Q: What surface does the binder cover? The target is a STAS domain-containing protein from Pontibacterium, possibly just one domain of it, and the binder is a 92-residue minibinder.

Target: MREFNLPESCTVVSVRGLHRQLTELAASQSDVSLNASNVTAIDAASLQTLTAFIIAQNQSGKKTIWTGCSATFTDAVSLLGLKEQLGLL

Starting binder: SEDPLVKAFQALFNAYLRSDDKANSDFDKAFDKFFESEEGQKIFSKMLKTGDPSAFFSPGMEEWLKENKDILMKNPELKELYEALEEFFKQQ

In silico complex, binder last:
Amino acid sequence: MREFNLPESCTVVSVRGLHRQLTELAASQSDVSLNASNVTAIDAASLQTLTAFIIAQNQSGKKTIWTGCSATFTDAVSLLGLKEQLGLL
Amino acid sequence: SEDPLVKAFQALFNAYLRSDDKANSDFDKAFDKFFESEEGQKIFSKMLKTGDPSAFFSPGMEEWLKENKDILMKNPELKELYEALEEFFKQQ
């Protein structure tokens, strides 16, 4: 299982870097653990990009789990109604 | 199916995601400039969260589309988006 730590700032200006890293993880064809414990800034662009990644992993039969979530991350996920799509029920 | 305007905006965002962040193209600069702003963040979030075409009623979005017409028209996928949005705004 590959581990990935989300950067402290996950916003539209950094989302292309995040997208590239997630694309590399998807290409590895591995189960992935995601850690959002250090996230202090996040927006809809980064959350949509994460959601698309998790959907793609599920379609490839790969598991994705969350090993930690900051309050900032959890609040943003709830505000945008993405709990189910991200597997954070 | 989803509203064609919402699908077209999703295509715009996907084009941004696939662009090279080192290239710093005119498209990248235009996207960054607007969508870093408070107004752009609200529009972006509303479009992505709800798929609600009413986000296009924002004066800031209309101005952004007009200012970036030439850039948008160079990409075949975004040309259809721009033309649909321009027609939409004419009927308001």
């Amino acid at each position: 299982m590959r581990e990935f730590n989300l950067p402290e700032s996950c916003t539209v200006v950094s989302v292309r870097g995040l997208h590239r890293q997630l694309t590399e993880l998807a290409a590895s064809q591995s189960d992935v653990s995601l850690n959002a414990s250090n996230v202090t800034a996040i927006d809809a662009a980064s959350l949509q990009t994460l959601t698309a990644f998790i959907i793609a992993q599920n379609q490839s039969g790969k598991k994705t789990i969350w090993t930690g979530c900051s309050a900032t991350f959890t609040d943003a996920v709830s505000l945008l109604g993405l709990k189910e799509q991200l597997g954070l029920l | 199916s989803e509203d064609p305007l919402v699908k077209a905006f999703q295509a715009l965002f996907n084009a941004y995601l696939r662009s090279d962040d080192k290239a710093n193209s005119d498209f990248d600069k235009a996207f960054d400039k607007f969508f870093e702003s408070e107004e752009g963040q609200k529009i972006f979030s509303k479009m992505l969260k709800t798929g609600d075409p009413s986000a296009f009623f924002s004066p800031g979005m209309e101005e952004w589309l007009k200012e970036n017409k030439d850039i948008l028209m160079k990409n075949p996928e975004l040309k259809e988006l721009y033309e649909a949005l321009e027609e939409f705004f004419k009927q308001q």

A: It covers a mostly helical surface. The target's V12, V13, V15, A44, A45 and L80 offer nonpolar contact, with polar H19 and Q48 and positively charged R16 and R20 alongside. All structures and outcomes here are a structural model's predictions, plausible but unverified by measurement.

Q: Each variant is compared with the template, the best design so far. What does D32E do in the binder's second helix?

A: It is predicted to boost binding greatly. D32 forms a salt bridge with the target's R16, and E32 keeps it while also reaching the target's V13. Glutamate's extra methylene probably adds packing without sacrificing charge pairing. The binder's F44 also gains contact with the target's Q48. This variant becomes the template.

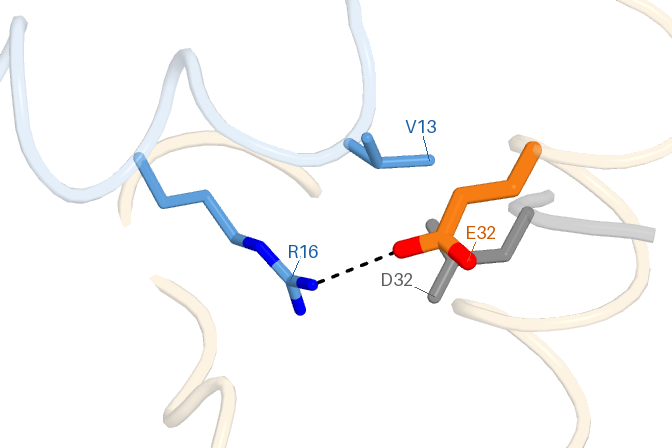
D32E near the target's V13 and R16, with the old side chain gray, the new one orange and target residues blue. Dashes in these pictures mark polar contacts in a single prediction; the text counts only contacts that most of the models share.

Q: What about D28I with F44H, in the second and third helices?

A: The pair is predicted to bind much worse. In the template, D28 pairs with the target's R16, and F44 rests against the target's A44, A45 and Q48. The variant has no reliable placement. Removing a charge partner or making a nonpolar ring polar could each be responsible. The template stays.

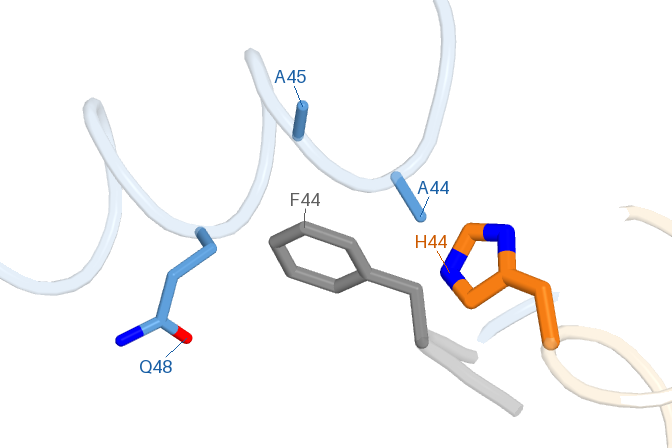
F44H overlaid on the earlier pose, beside the target's A44, A45 and Q48.

Q: And E36S in the second helix, with L81F in the fifth?

A: Together they are predicted to be helpful. E36 lies against the target's V12 and V13, whereas the smaller S36 only grazes V12. Neither residue at binder position 81 steadily touches the target, and the binder's Y16 and D21 lose some contacts. That doesn't explain the gain, and neither change can be credited alone. Both enter the template.

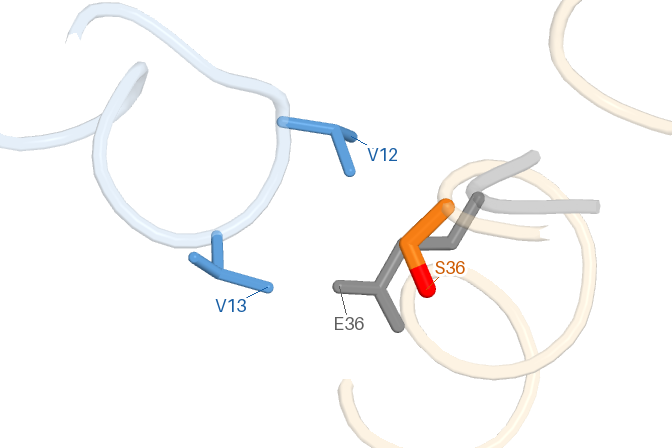
E36S beside the target's V12 and V13.

Q: How does F35W fare, also in the second helix?

A: It is far less likely to bind, by the model. F35 only brushes the target's V12, yet tryptophan leaves the binding pose uncertain. The larger ring may crowd the interface or the binder's own helices. F35 stays.

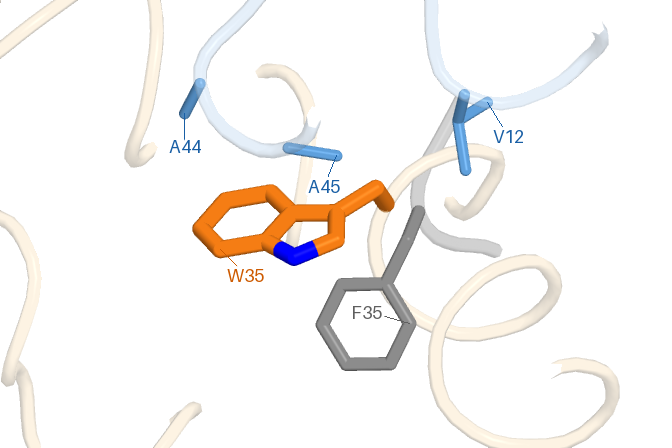
F35W with the target's V12, A44 and A45.

Q: What about S19A, in the loop after the first helix?

A: It is predicted to diminish binding sharply. S19 hydrogen-bonds to the target's R16, and A19 also does, through its backbone. The missing hydroxyl may help hold the arginine or shape the loop, though the contacts alone don't account for so large a loss. Serine is kept.

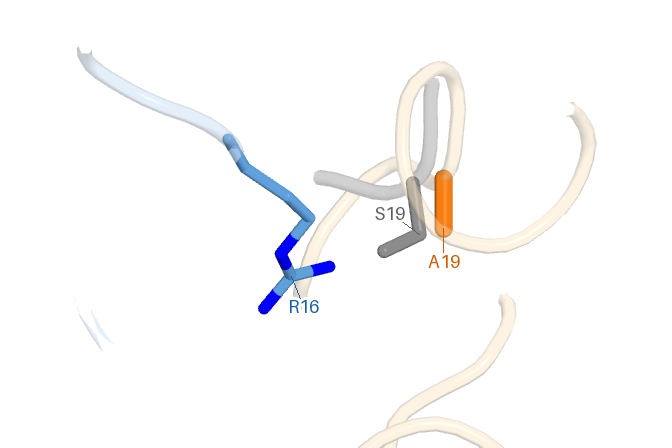
S19A next to the target's R16.

Q: What if F44H comes with K49R, both in the third helix?

A: That combination is predicted to be very harmful. The template sets F44 against the target's A44 and A45, and K49 against the target's L80, but the variant finds no dependable pose. Arginine preserves the charge, so histidine seems the likelier cause. The pair is dropped.

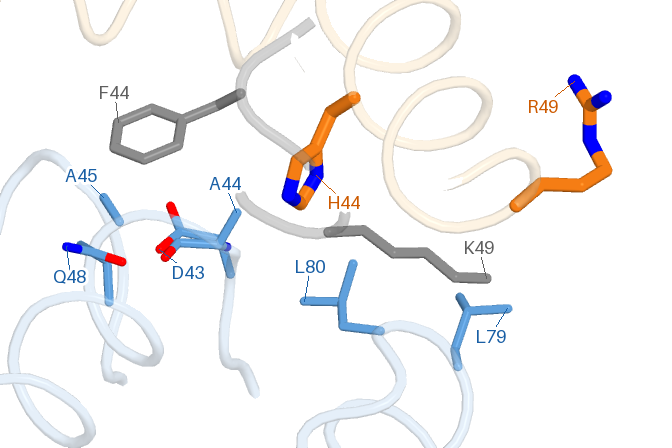
F44H and K49R overlaid on the earlier pose, near the target's A44, A45, L79 and L80.

Q: And F44H alone?

A: By itself it is predicted to bind much worse, and it is discarded. Phenylalanine covers the methyl groups of the target's A44 and A45, while histidine leaves the model unsure where the binder sits. A smaller, more polar ring is presumably a poor match for these alanines.

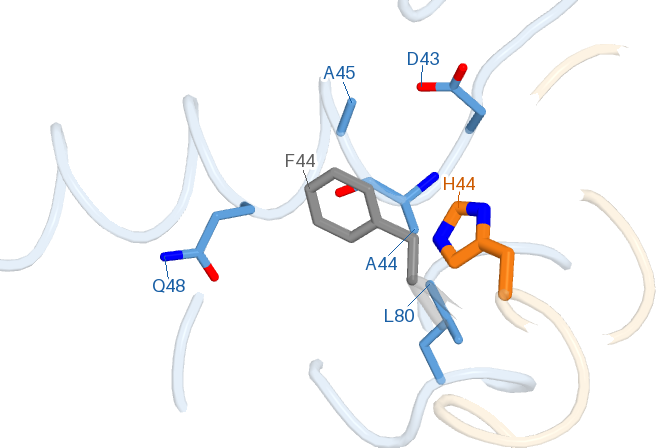
F44H overlaid on the earlier pose, near the target's D43, A44, A45 and Q48.

Q: What does L17D do in the first helix?

A: Predicted binding diminishes greatly. L17 nestles against the target's V15 and H19, and with aspartate no convincing complex emerges. A short, charged side chain probably loses that packing and is costly to shield from water. Leucine remains.

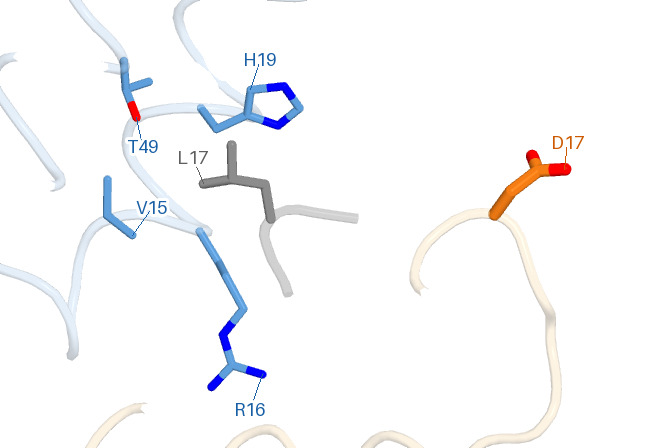
L17D overlaid on the earlier pose, among the target's V15, R16, H19 and T49.

Q: What about R18K, in the same helix, with K49R?

A: The pair is predicted to be harmless, with no clear benefit. Neither R18 nor K18 makes steady contact with the target, and R49 leans on the target's L80 as K49 does. Both changes preserve charge, which fits the similar result. The template is unchanged.

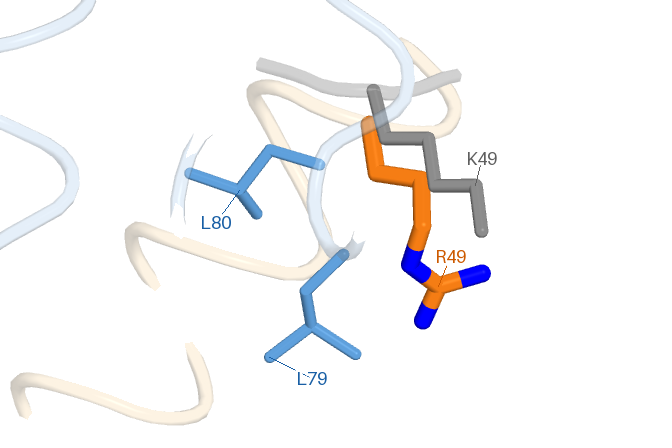
K49R beside the target's L79 and L80.

Q: And K49R alone?

A: This variant is more likely to bind, by the model, and becomes the template. Lysine's contact with the target's L80 gives way to light arginine contacts with both L79 and L80. The binder's D28 also gains packing against the target's R16. These small shifts may help, though they hardly explain the gain. R18K may have offset it in the preceding variant.

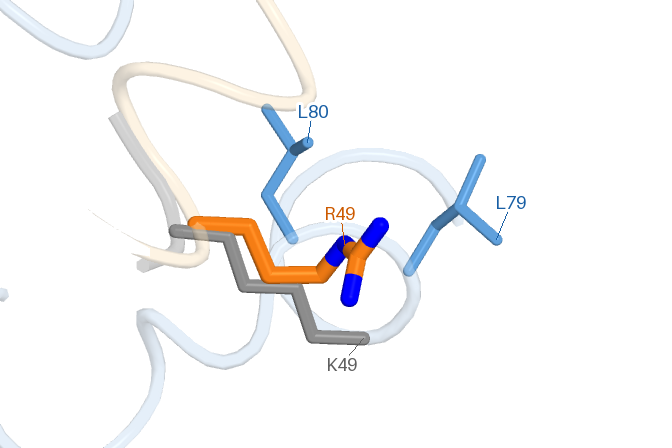
K49R with the target's L79 and L80.

Q: How does F13I fare in the first helix?

A: It is predicted to be strongly harmful. F13 spans the target's V15, A45 and Q48, while isoleucine merely skims Q48. Both are hydrophobic, so the ring's reach and broad face appear to matter. F13 is retained.

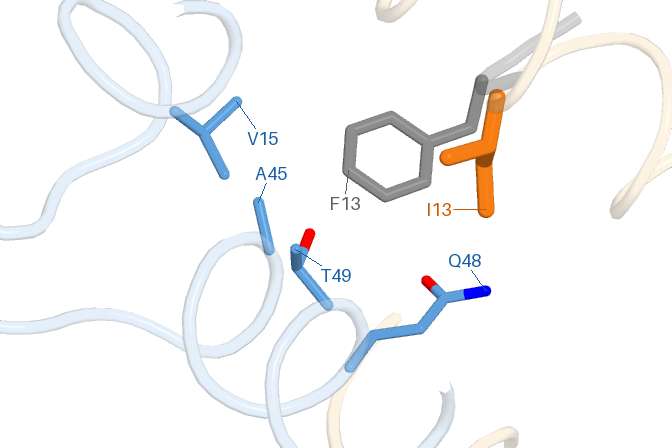
F13I among the target's V15, A45, Q48 and T49.

Q: What about F44H with the loop change S54E?

A: The variant is far less likely to bind, by the model, and is set aside. S54 has no steady target contact, while F44 covers the target's A44 and A45. With both changed, the pose is unreliable. F44H alone already does this, so the glutamate's own effect is unclear.

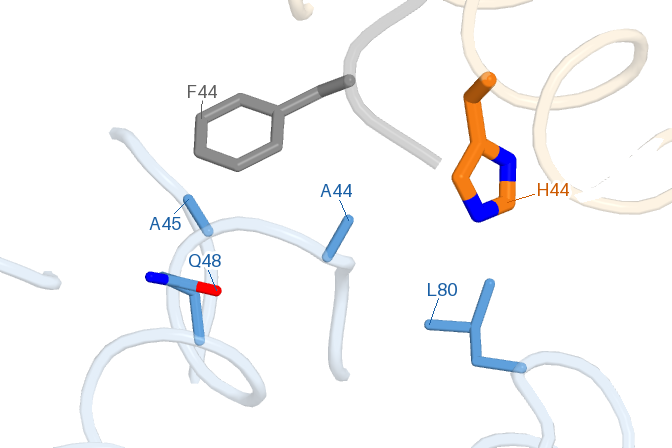
F44H overlaid on the earlier pose, with the target's A44, A45, Q48 and L80.

Q: And D21I, in the loop between the first two helices?

A: It is predicted to bind much worse. D21 forms a salt bridge with the target's R20, but isoleucine makes no lasting contact. The binder shifts, and its Y16 loses both a hydrogen bond to the backbone of the target's V12 and contact with V15. The charge pair seems to help position the binder, and D21 stays.

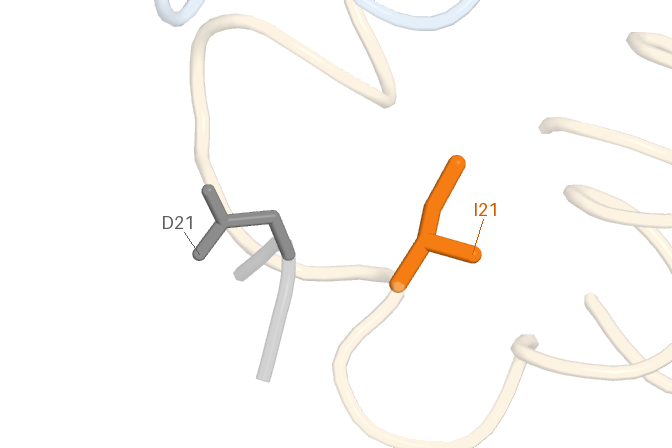
D21I with the old binder overlaid on the new pose, and no target residue near enough to draw.

Q: What does Y16K do in the first helix?

A: It is predicted to diminish binding severely. Y16 hydrogen-bonds to the backbone of the target's V12 and lies against V15 and R16. With lysine, the model cannot place the binder reliably. The ring and hydroxyl are gone, and the new positive charge may repel the target's R16. Tyrosine is kept.

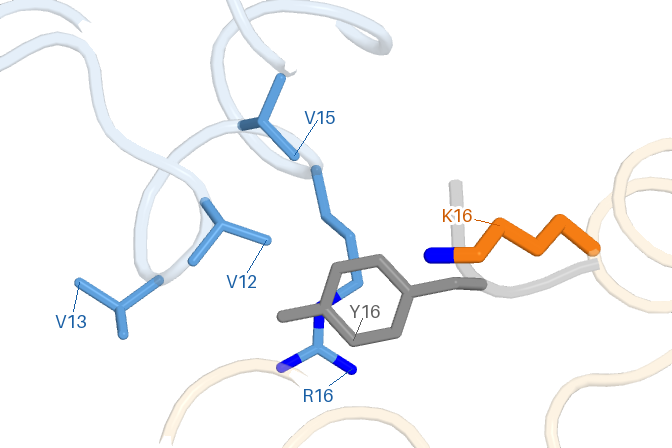
Y16K overlaid on the earlier pose, near the target's V12, V13, V15 and R16.

Q: What about Q10N in the first helix, with M47Y in the third?

A: Predicted binding is about the same. Neither original residue steadily touches the target. N10 adds a hydrogen bond to the target's Q48, which Y47 also brushes. The binder's Y16 gains contact with the target's V12, while D28 loses packing against the target's R16. These may cancel, and a new hydrogen bond often just replaces one to water. Neither change is adopted.

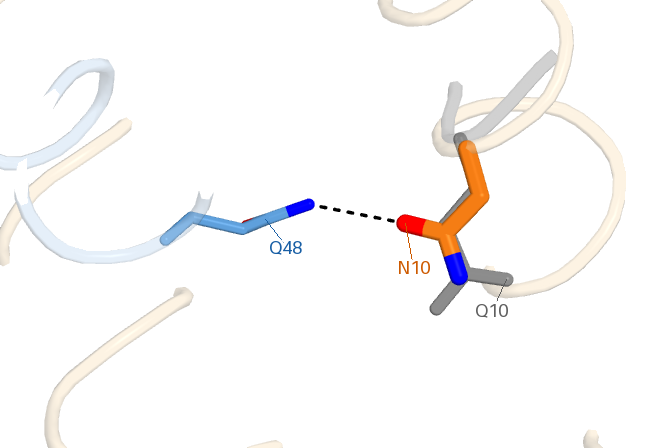
Q10N beside the target's Q48.

Q: And M47Y alone?

A: It is predicted to be harmless but no real help, so the template stands. Like methionine, the tyrosine makes no steady target contact. Elsewhere, the binder's Y16 gains contact with the target's V12, and N24 hydrogen-bonds to the target's R16. Meanwhile, F13 loses contact with the target's V15, and D28 its packing against R16. The exchanges appear to balance.

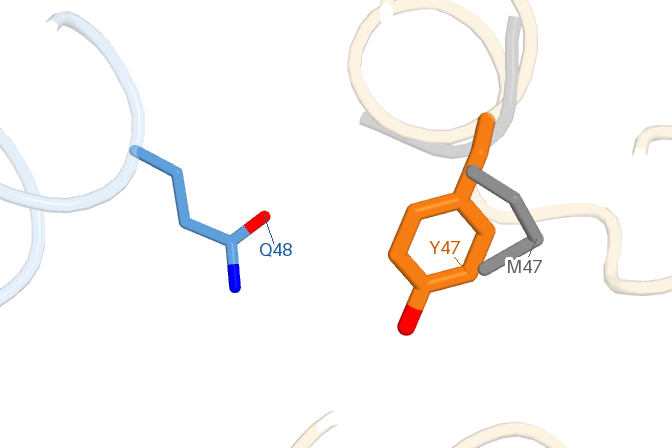
M47Y with the target's Q48.

Q: What happens when F44H joins M47Y?

A: This variant is predicted to bind far worse and is dropped. H44 keeps phenylalanine's contacts with the target's A44 and A45 and adds a hydrogen bond to Q48. Y47 makes no steady contact, and the binder's F13 again loses the target's V15. Since M47Y alone is neutral, histidine is the likely cause: its hydrogen bond apparently cannot make up for a less hydrophobic ring.

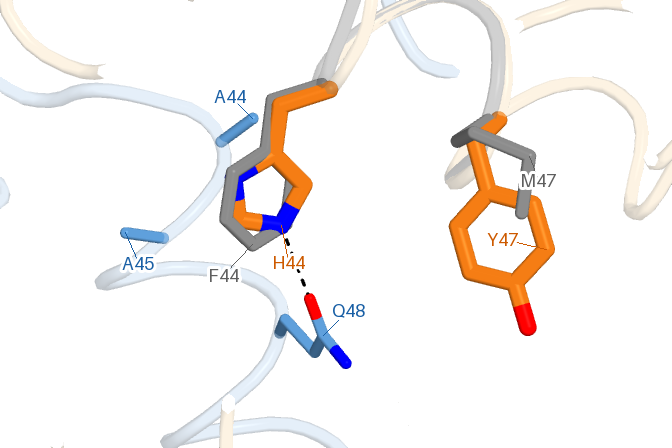
F44H and M47Y near the target's A44, A45 and Q48.

Q: And L17E with F35L, in the first and second helices?

A: Together they are predicted to be very harmful. The template's L17 meets the target's V15 and H19, and F35 grazes V12, but the variant has no trustworthy pose. The result echoes L17D, suggesting that negative charge is unwelcome there, although F35L could also contribute. Neither is kept.

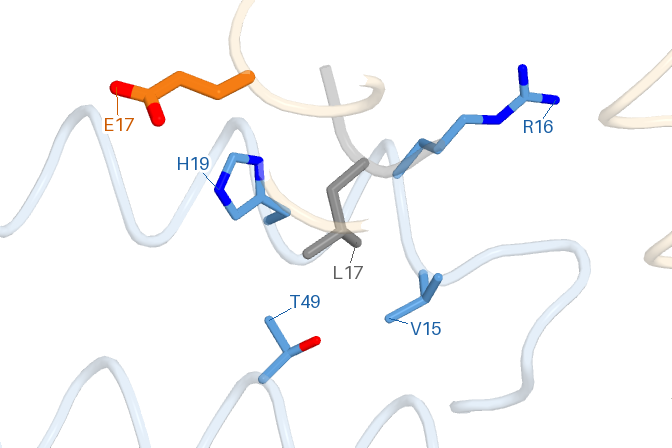
L17E overlaid on the earlier pose, among the target's V15, R16, H19 and T49.

Q: Which design is best overall?

A: The template carrying D32E, E36S, K49R and L81F. It is predicted to bind far better than the starting design, and the model is confident in its interface.

Final binder: SEDPLVKAFQALFNAYLRSDDKANSDFDKAFEKFFSSEEGQKIFSKMLRTGDPSAFFSPGMEEWLKENKDILMKNPELKEFYEALEEFFKQQ

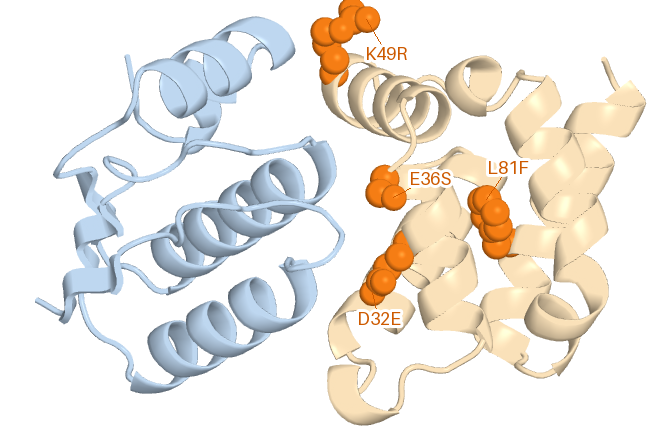
The whole final complex, with the target pale blue, the binder pale orange and side chains that differ from the start as orange spheres.

Q: What does this target want from a binder?

A: The predictions favor hydrophobic coverage of its nonpolar patches. That means phenylalanine at binder position 13 over the target's V15, A45 and Q48, phenylalanine at 44 over A44 and A45, and leucine at 17 against V15 and H19. Tyrosine at 16 combines packing with a hydrogen bond to the backbone of the target's V12. The binder's F31, Q41 and L48 add contacts, though no variant tests them.

The target's arginines call for acidic or polar partners: the binder's D28, E32 and S19 for R16, and D21 for R20. Glutamate is favored over aspartate at binder position 32, and arginine over lysine at 49 when R18 is retained.

The predictions argue against histidine at binder position 44, isoleucine at 13, lysine at 16, negative charge at 17, tryptophan at 35, and nonpolar replacements at 19 or 21.